The target was a transcriptional repressor from Spirochaetota, possibly represented here by a single domain. The site combined a helical surface, including Ala21, Ser22, Pro34, Val35, Tyr38 and Arg39, with strands carrying Val54, Thr62 and Arg64. All structures and binding effects described here came from prediction rather than measurement.

Target sequence: MTKARKAVLEVLRTAERPLSASEISSLVSHCCDPVTIYRTLHYLEDKGLADSFVLHCTEHGTERYFTLLAPGEASFAHHHWFHCEHCHQFIDLGDCRIGTLVDAYQEELGIRVTGHTLYLTGVCPACSSVGGNGQEHDHRGHKSQSE

Starting minibinder sequence: GLMDIFRKTAEKATGVDASGMSSAEIAQQLADNFEKISDFLESELKKALKSGEDEKLTLKALEVLNHAKKYKDNKKIVKDFFEMLLEDIEEAQQ

The two are predicted to dock like this:
């Protein structure tokens, strides 16, 4: 396993939320250059060791976010995520819940589904309780008003 | 195509015809002029995405552009990202 692959896998293994390619590159900048990390993430995704989705953030722009797909944890390896439009934090929605819907389409249409992408965006509980009185921003790349 | 967007952007930055430039030369010009051209390049890529042609490559180009913005003060890194991207585009469109 290359030095870059080991470093990226370790960062993803310890992460408690999806990380962008730029965040991962920053965390491993001591050992690997950014282009190498970008190519490494693409490699891991192609091998089914990482999953990704593209998130459009008004604060940070459009970036691809990555999570680990560890082989021993494949049964819950793809969690779905919520992203708050105001404070930009992630909430883990847990295991994929659309299996029944996918099964129904496969039966009705005779298709074989090999993947899907799902993430949710909106307003988290903390930002909702501010009453929607304006834009929230904090030092983690967002600002939010406490209630 | 998609390569034409990058040549057009290099021409906009330098005032010089880019039709004969290699991927490395285009990447160098884009990196040298990155802050000047990044908004224009992003706008052109978003237009290309709406057209639907080369959607996968266009999304990759937007991702690379946004990623390169984090390194705007390091022209070598920005050039490396563009060179990687342009080589991938040439392989797909040959």

The 94-residue binder initially met this site through helix 3 (Glu63, Val64, Asn66, His67, Lys70, Tyr71) and helix 4 (Ile77, Phe81, Met84). Each mutant was built on the best design so far and compared with it. Swaps always refer to the binder, as do residues not assigned to the target.

## Mutant 1

K60E/E63K/D80E was computed to be unfavorable and yielded no reliable binding pose. Glu63 on helix 3 had formed a salt bridge with target Arg64 and a hydrogen bond with target Tyr38, so lysine there may have replaced attraction with repulsion. Lys60 and Asp80 had only grazed the target.

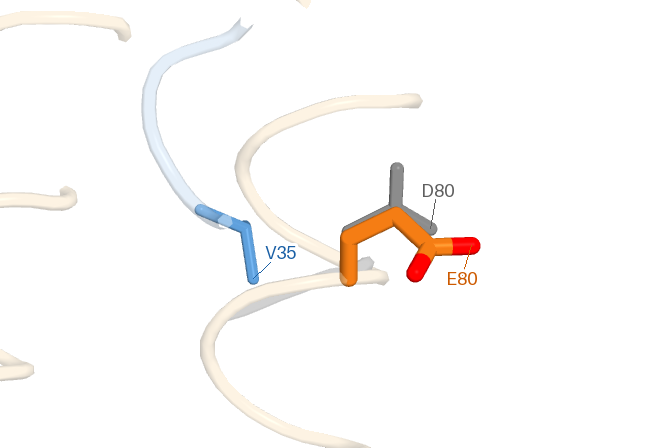
D80E beside target Val35, overlaid on the earlier pose, with the old side chain gray, the new one orange and target residues blue. The close-ups each come from a single predicted structure, whose polar contacts are dashed; the discussion ignores those that don't recur across predictions.

## Mutant 2

E63A/N66Q/K70Q was expected to hurt binding severely, and the complex could not be modelled with confidence. Alanine removed the charge that had paired with target Arg64. The other helix 3 swaps may have disturbed Asn66's hydrogen bond to the backbone of target Thr62 and Lys70's contact with target Ser22.

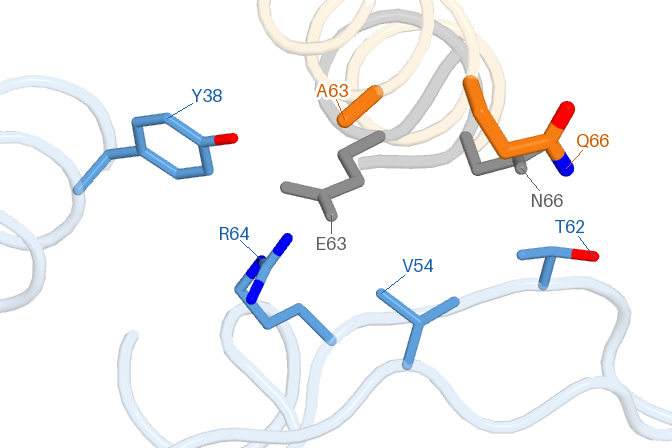
E63A and N66Q with target Tyr38, Val54, Thr62 and Arg64.

## Mutant 3

H67L/D80W was far inferior by the score, with an uncertain pose. His67 had rested against target Ala21 and Ser22 and hydrogen-bonded to the latter's backbone, a bond that a leucine side chain cannot make. Tryptophan also added considerable bulk to helix 4 near target Val35. Either swap could have been responsible.

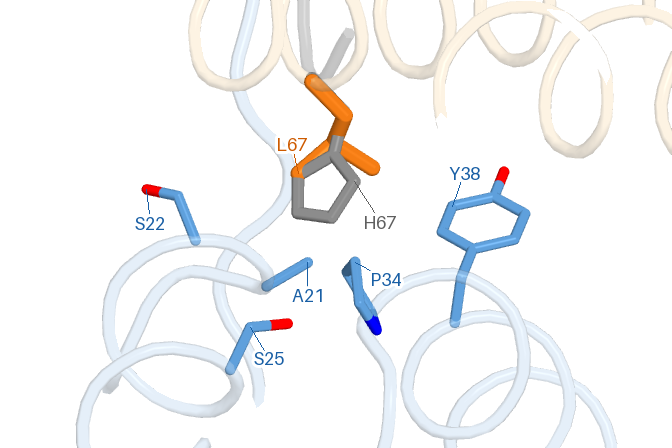
H67L among target Ala21, Ser22, Ser25, Pro34 and Tyr38.

## Mutant 4

V64F/Y71F/D80L was computed to be strongly unfavorable, and no dependable pose emerged. Val64 had lain against target Tyr38, where a phenyl ring may have been too large. The other swaps removed the hydroxyl from Tyr71, which had contacted target Pro34, and the charge from Asp80.

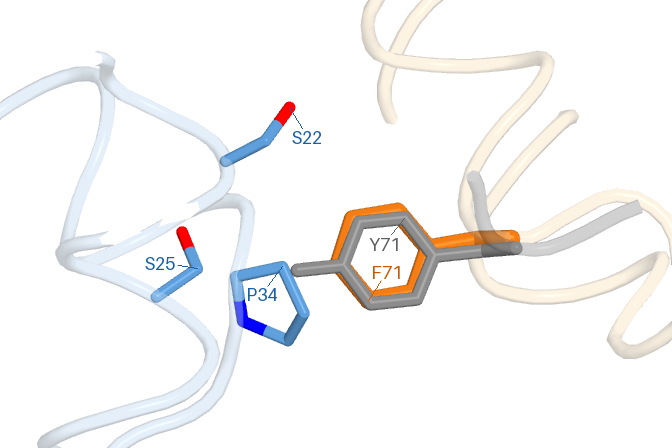
Y71F near target Ser22, Ser25 and Pro34.

## Mutant 5

For E63R/M84L, the expected harm to binding was large, and the binder could not be placed reliably. Arg63 brought a positive charge to the position facing target Arg64. On helix 4, flexible Met84 had spanned target Val35, Tyr38 and Arg39, a reach that shorter, branched leucine might not have matched.

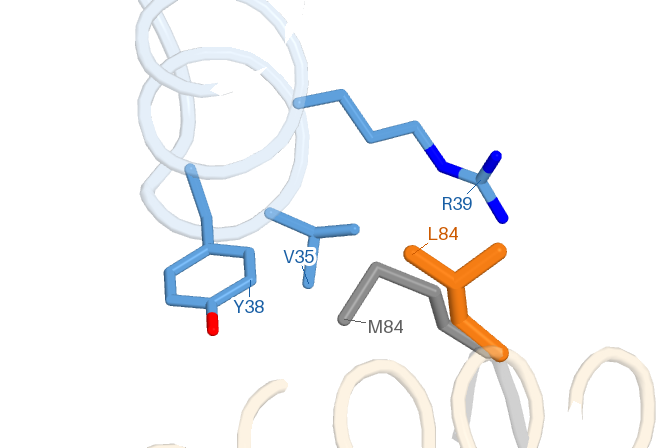
M84L overlaid on the earlier pose, with target Val35, Tyr38 and Arg39.

## Mutant 6

E63R/D80N scored as far inferior and also lacked a trustworthy pose. Asp80 had made little contact, so losing the Glu63 salt bridge to target Arg64 seemed the likelier cause. Lysine, alanine and arginine at position 63 had now all accompanied losses, although always alongside other swaps.

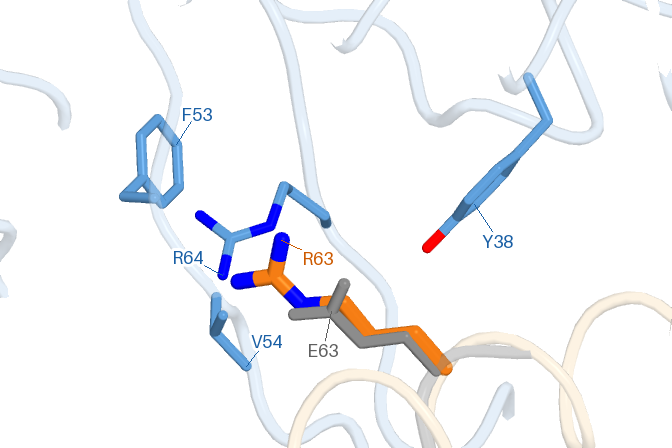
E63R overlaid on the earlier pose, with target Tyr38, Phe53, Val54 and Arg64.

## Mutant 7

K70A/Y71N/F81M was expected to hurt, and its placement was uncertain. Lys70 had touched target Ser22, Tyr71 had met target Pro34, and Phe81 had covered target Pro34, Val35 and Tyr38. Shrinking all three together may have removed too much packing against the helical surface. The starting design remained the best so far.

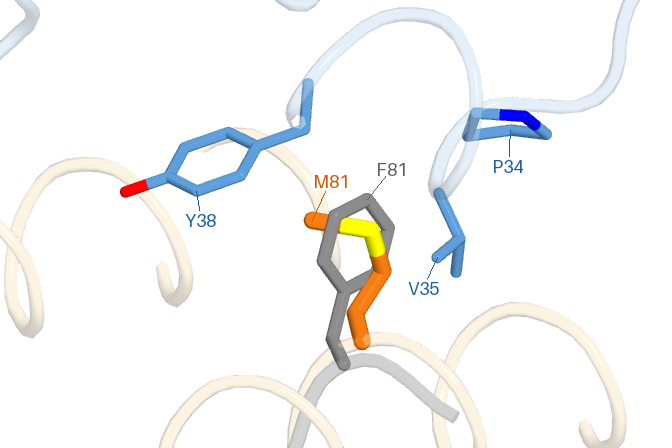
F81M with target Pro34, Val35 and Tyr38.

## Mutant 8

L59I/K60N was computed to be highly favorable and became the best design so far. On helix 3, Leu59 had made no consistent contact, whereas Ile59 packed against target Val54. Lys60 had only brushed target Tyr38, whereas Asn60 hydrogen-bonded to target Arg64. Replacing a positive charge with a neutral hydrogen-bond acceptor plausibly suited that arginine, although the two swaps were not separated.

Nearby, Leu62 gained contact with target Thr62, Glu63 packed against target Tyr38, and Asn66 bonded to the backbone of target His60.

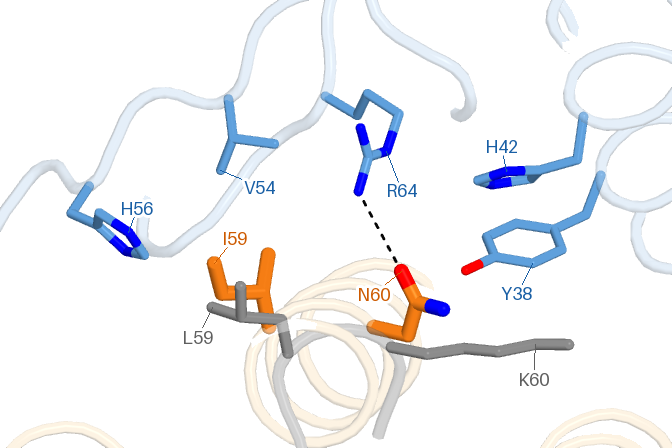
K60N and L59I with target Tyr38, His42, Val54, His56 and Arg64.

## Mutant 9

D73Y/F81M was markedly inferior by the score. Like the aspartate before it, Tyr73 in the loop made no lasting target contact. Met81 kept only target Pro34 of the three residues that Phe81 had covered. His67 gained target Tyr38 but lost target Ala21 and a hydrogen bond to target Ser25, while Glu63 lost its bond to target Tyr38. In this setting, the new contact apparently did not offset the losses.

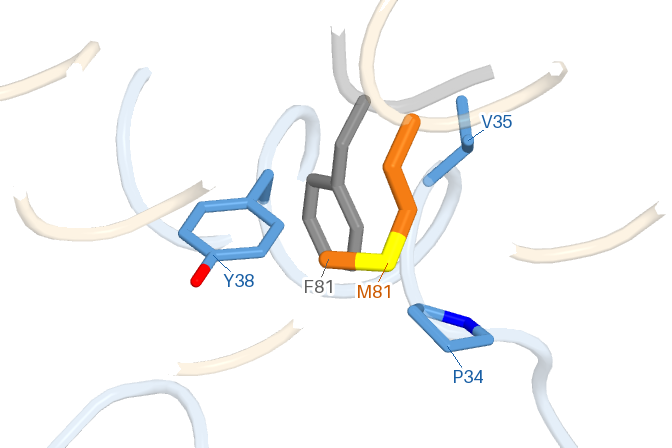
F81M beside target Pro34, Val35 and Tyr38.

## Mutant 10

H67D/Y71M was expected to hurt substantially. His67 had packed against target Ala21 and Ser22 and bonded to target Ser25, but Asp67 only skimmed target Ala21, Ser22 and Tyr38. Met71 preserved the contact with target Pro34. The likelier problem was therefore a short, charged side chain at position 67, leaving the pocket underfilled.

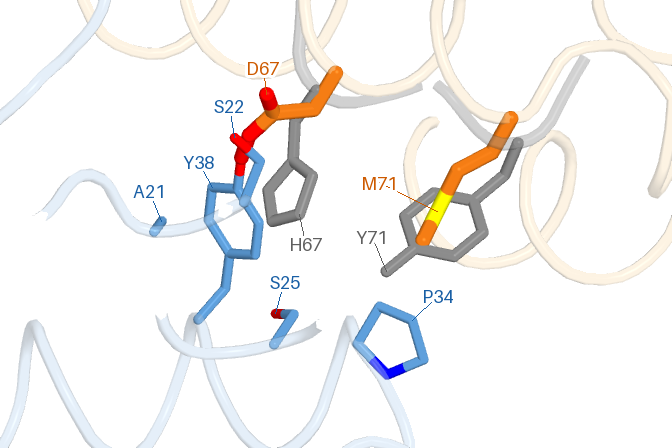
H67D and Y71M with target Ala21, Ser22, Ser25, Pro34 and Tyr38.

## Mutant 11

Y71N/D73Y/F81M was superior by the score, and all three swaps were carried forward. Asn71 gave up target Pro34 and hydrogen-bonded to target Ser22, while Tyr73 now reached Pro34. Met81 again touched only that proline. His67 packed against and bonded to target Tyr38, and Lys70 bonded to the backbone of target His60. The contacts that His67 and Glu63 had lost in mutant 9 were lost here too.

Only Y71N distinguished this design from mutant 9, so it accounted for the reversal in this background. The smaller asparagine perhaps made room for Tyr73 to take over at the proline. Mutant 7 had also contained Y71N/F81M, but without Tyr73, Lys70 or the swaps at 59 and 60.

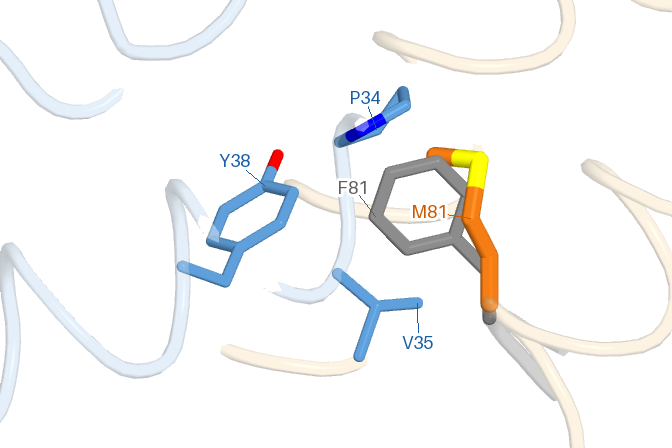
F81M against the target surface formed by Pro34, Val35 and Tyr38.

## Mutant 12

N66T/M84W was computed to be very unfavorable. Thr66 touched target Gly61, Thr62 and Glu63 and kept the backbone bond to Thr62, but neither it nor Lys70 bonded to target His60 any longer. Trp84 retained target Tyr38 and Arg39 while exchanging target Val35 for His42. The salt bridge between Asp88 and target Arg39 also disappeared, possibly disrupted by the bulky indole one helical turn away.

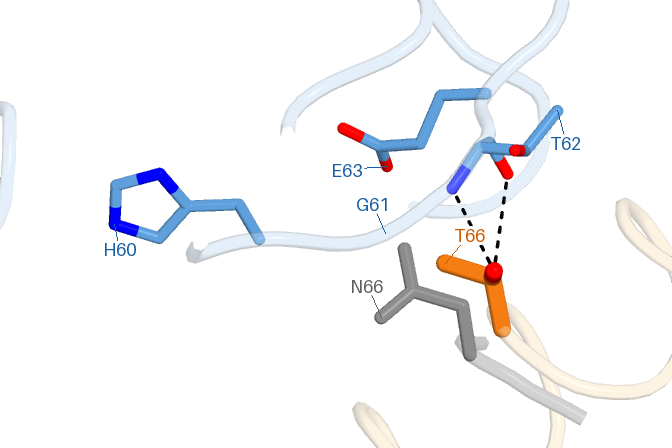
N66T with target His60, Gly61, Thr62 and Glu63.

## Mutant 13

N71Y/D80V was expected to hurt badly and gave no convincing pose. Restoring Tyr71 replaced the asparagine that had bonded to target Ser22 and recreated the Tyr71/Tyr73/Met81 combination of mutant 9. Valine at position 80, near target Val35, may have added to the loss, since it forms helices relatively poorly.

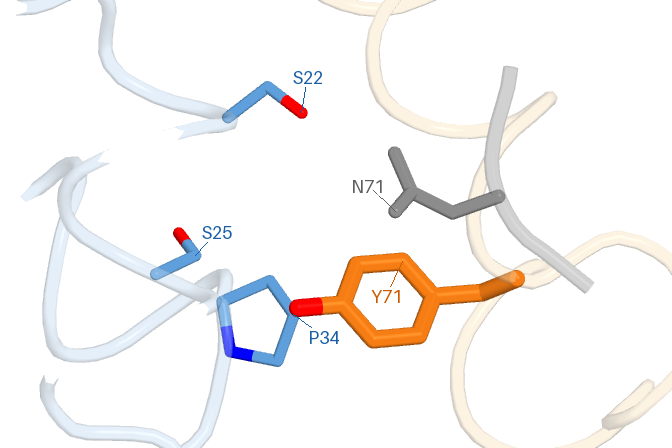
N71Y overlaid on the earlier pose, with target Ser22, Ser25 and Pro34.

## Mutant 14

By the score, M84F/D88Y was far inferior, and its binding mode was unresolved. Tyr88 could not replace the salt bridge from Asp88 to target Arg39, and rigid Phe84 may have fitted target Val35, Tyr38 and Arg39 less well than methionine. As in mutant 12, an aromatic residue at position 84 coincided with a large loss.

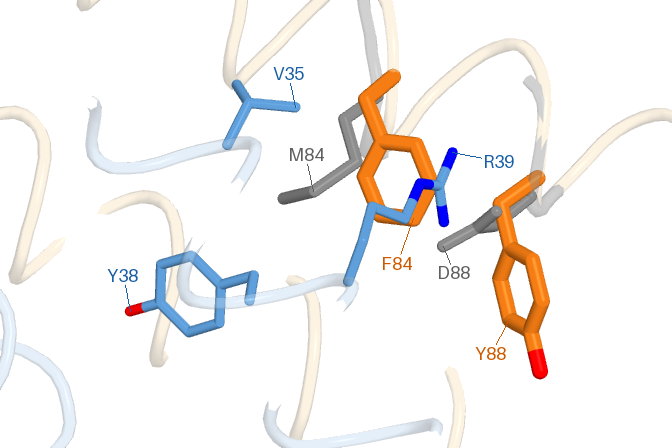
M84F and D88Y overlaid on the earlier pose, with target Val35, Tyr38 and Arg39.

## Mutant 15

The computed effect of E63Q/Y73L was strongly unfavorable. Gln63 still lay against target Tyr38 but lost both the packing and the salt bridge with target Arg64. Because glutamine is close to glutamate in shape, this suggested that the charge mattered. However, Leu73 also failed to hold the contact with target Pro34, so the cost could not be assigned to one swap.

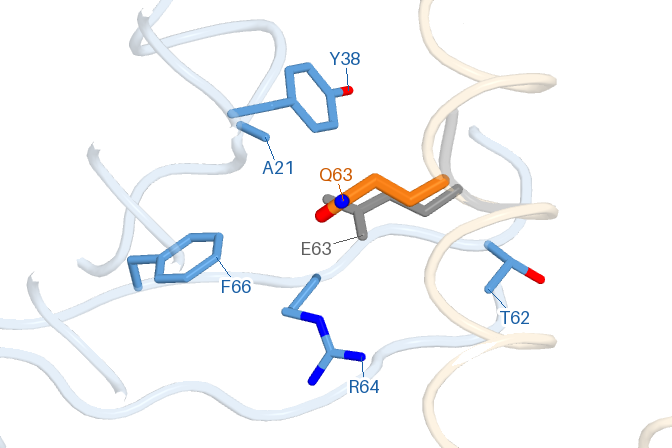
E63Q with target Ala21, Tyr38, Thr62, Arg64 and Phe66.

## Mutant 16

L62Q/E87D was expected to hurt considerably. Gln62 still touched target Thr62, and shortening Glu87 on helix 4 removed only a marginal contact with target Arg39. Elsewhere, Met81 gained target Tyr38, but Asn66, Asn71 and Tyr73 lost their contacts with target His60, Ser22 and Pro34, respectively. The local changes did not readily explain these wider losses.

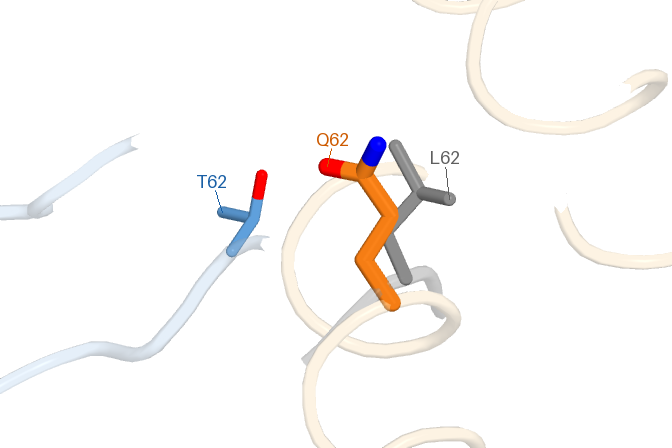
L62Q beside target Thr62.

## Mutant 17

K46E/H67M was computed to be favorable, and both swaps were kept. On helix 2, Lys46 had made no steady contact, whereas Glu46 hydrogen-bonded to both the side chain and backbone of target Thr62. Met67 gave up histidine's hydrogen bond to target Tyr38 but packed against target Ala21, Ser22, Pro34 and Tyr38. Its long, flexible side chain may have filled this pocket better than leucine or aspartate, although it was never tested alone.

Leu49, Ile59 and Glu63 gained contacts with target Thr62, Arg64 and Ala21, respectively. Asn66 lost its contacts with target His60, Gly61 and Thr62.

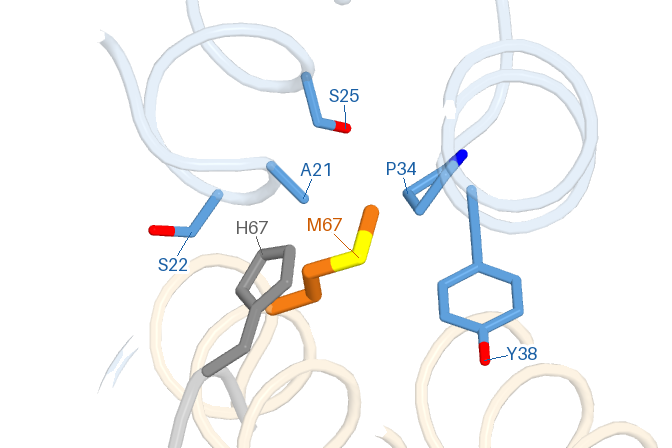
H67M among target Ala21, Ser22, Ser25, Pro34 and Tyr38.

## Final design and target preferences

Mutant 17, carrying K46E/L59I/K60N/H67M/Y71N/D73Y/F81M, was the best design overall. It was far superior to the start by the score, and its interface was predicted with confidence.

Final sequence: GLMDIFRKTAEKATGVDASGMSSAEIAQQLADNFEKISDFLESELEKALKSGEDEKLTINALEVLNMAKKNKYNKKIVKDMFEMLLEDIEEAQQ

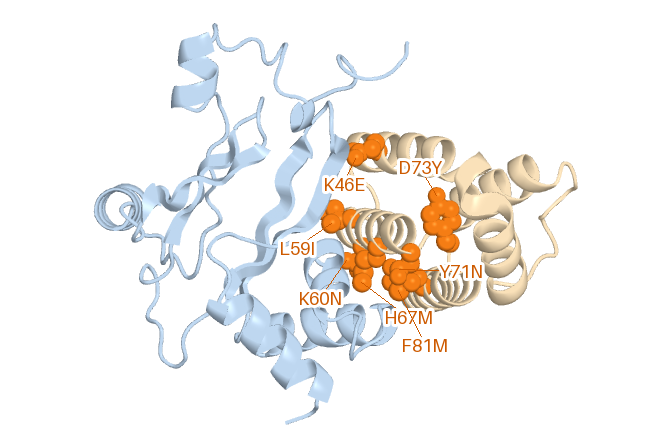
The final complex, with the target pale blue, the binder pale orange and side chains that differ from the start as orange spheres.

The predictions favored acidic partners for the two target arginines at the interface. Glu63 paired with target Arg64, supported by neutral Asn60, and also bonded to target His42. Asp88 paired with target Arg39. Along the target strands, the favored design placed hydrophobic Ile59 on Val54, surrounded Thr62 with Leu49, Leu62 and the hydrogen-bond acceptor Glu46, and bonded Asn66 to target Glu63.

Over target Pro34, Val35 and Tyr38, the predictions favored aliphatic and flexible side chains: Val64, Ile77 and methionines at 67, 81 and 84. Met81 appeared in an improvement only together with Asn71 and Tyr73, although neither of those remained among the final interface contacts.

The predictions argued against neutral or positive residues at 63, aspartate at 67, aromatics at 64, 84 or 88, and Tyr71 combined with Tyr73 and Met81. No mutant altering Asp80 improved the design. Because every mutant combined swaps, most of these preferences remained inferences.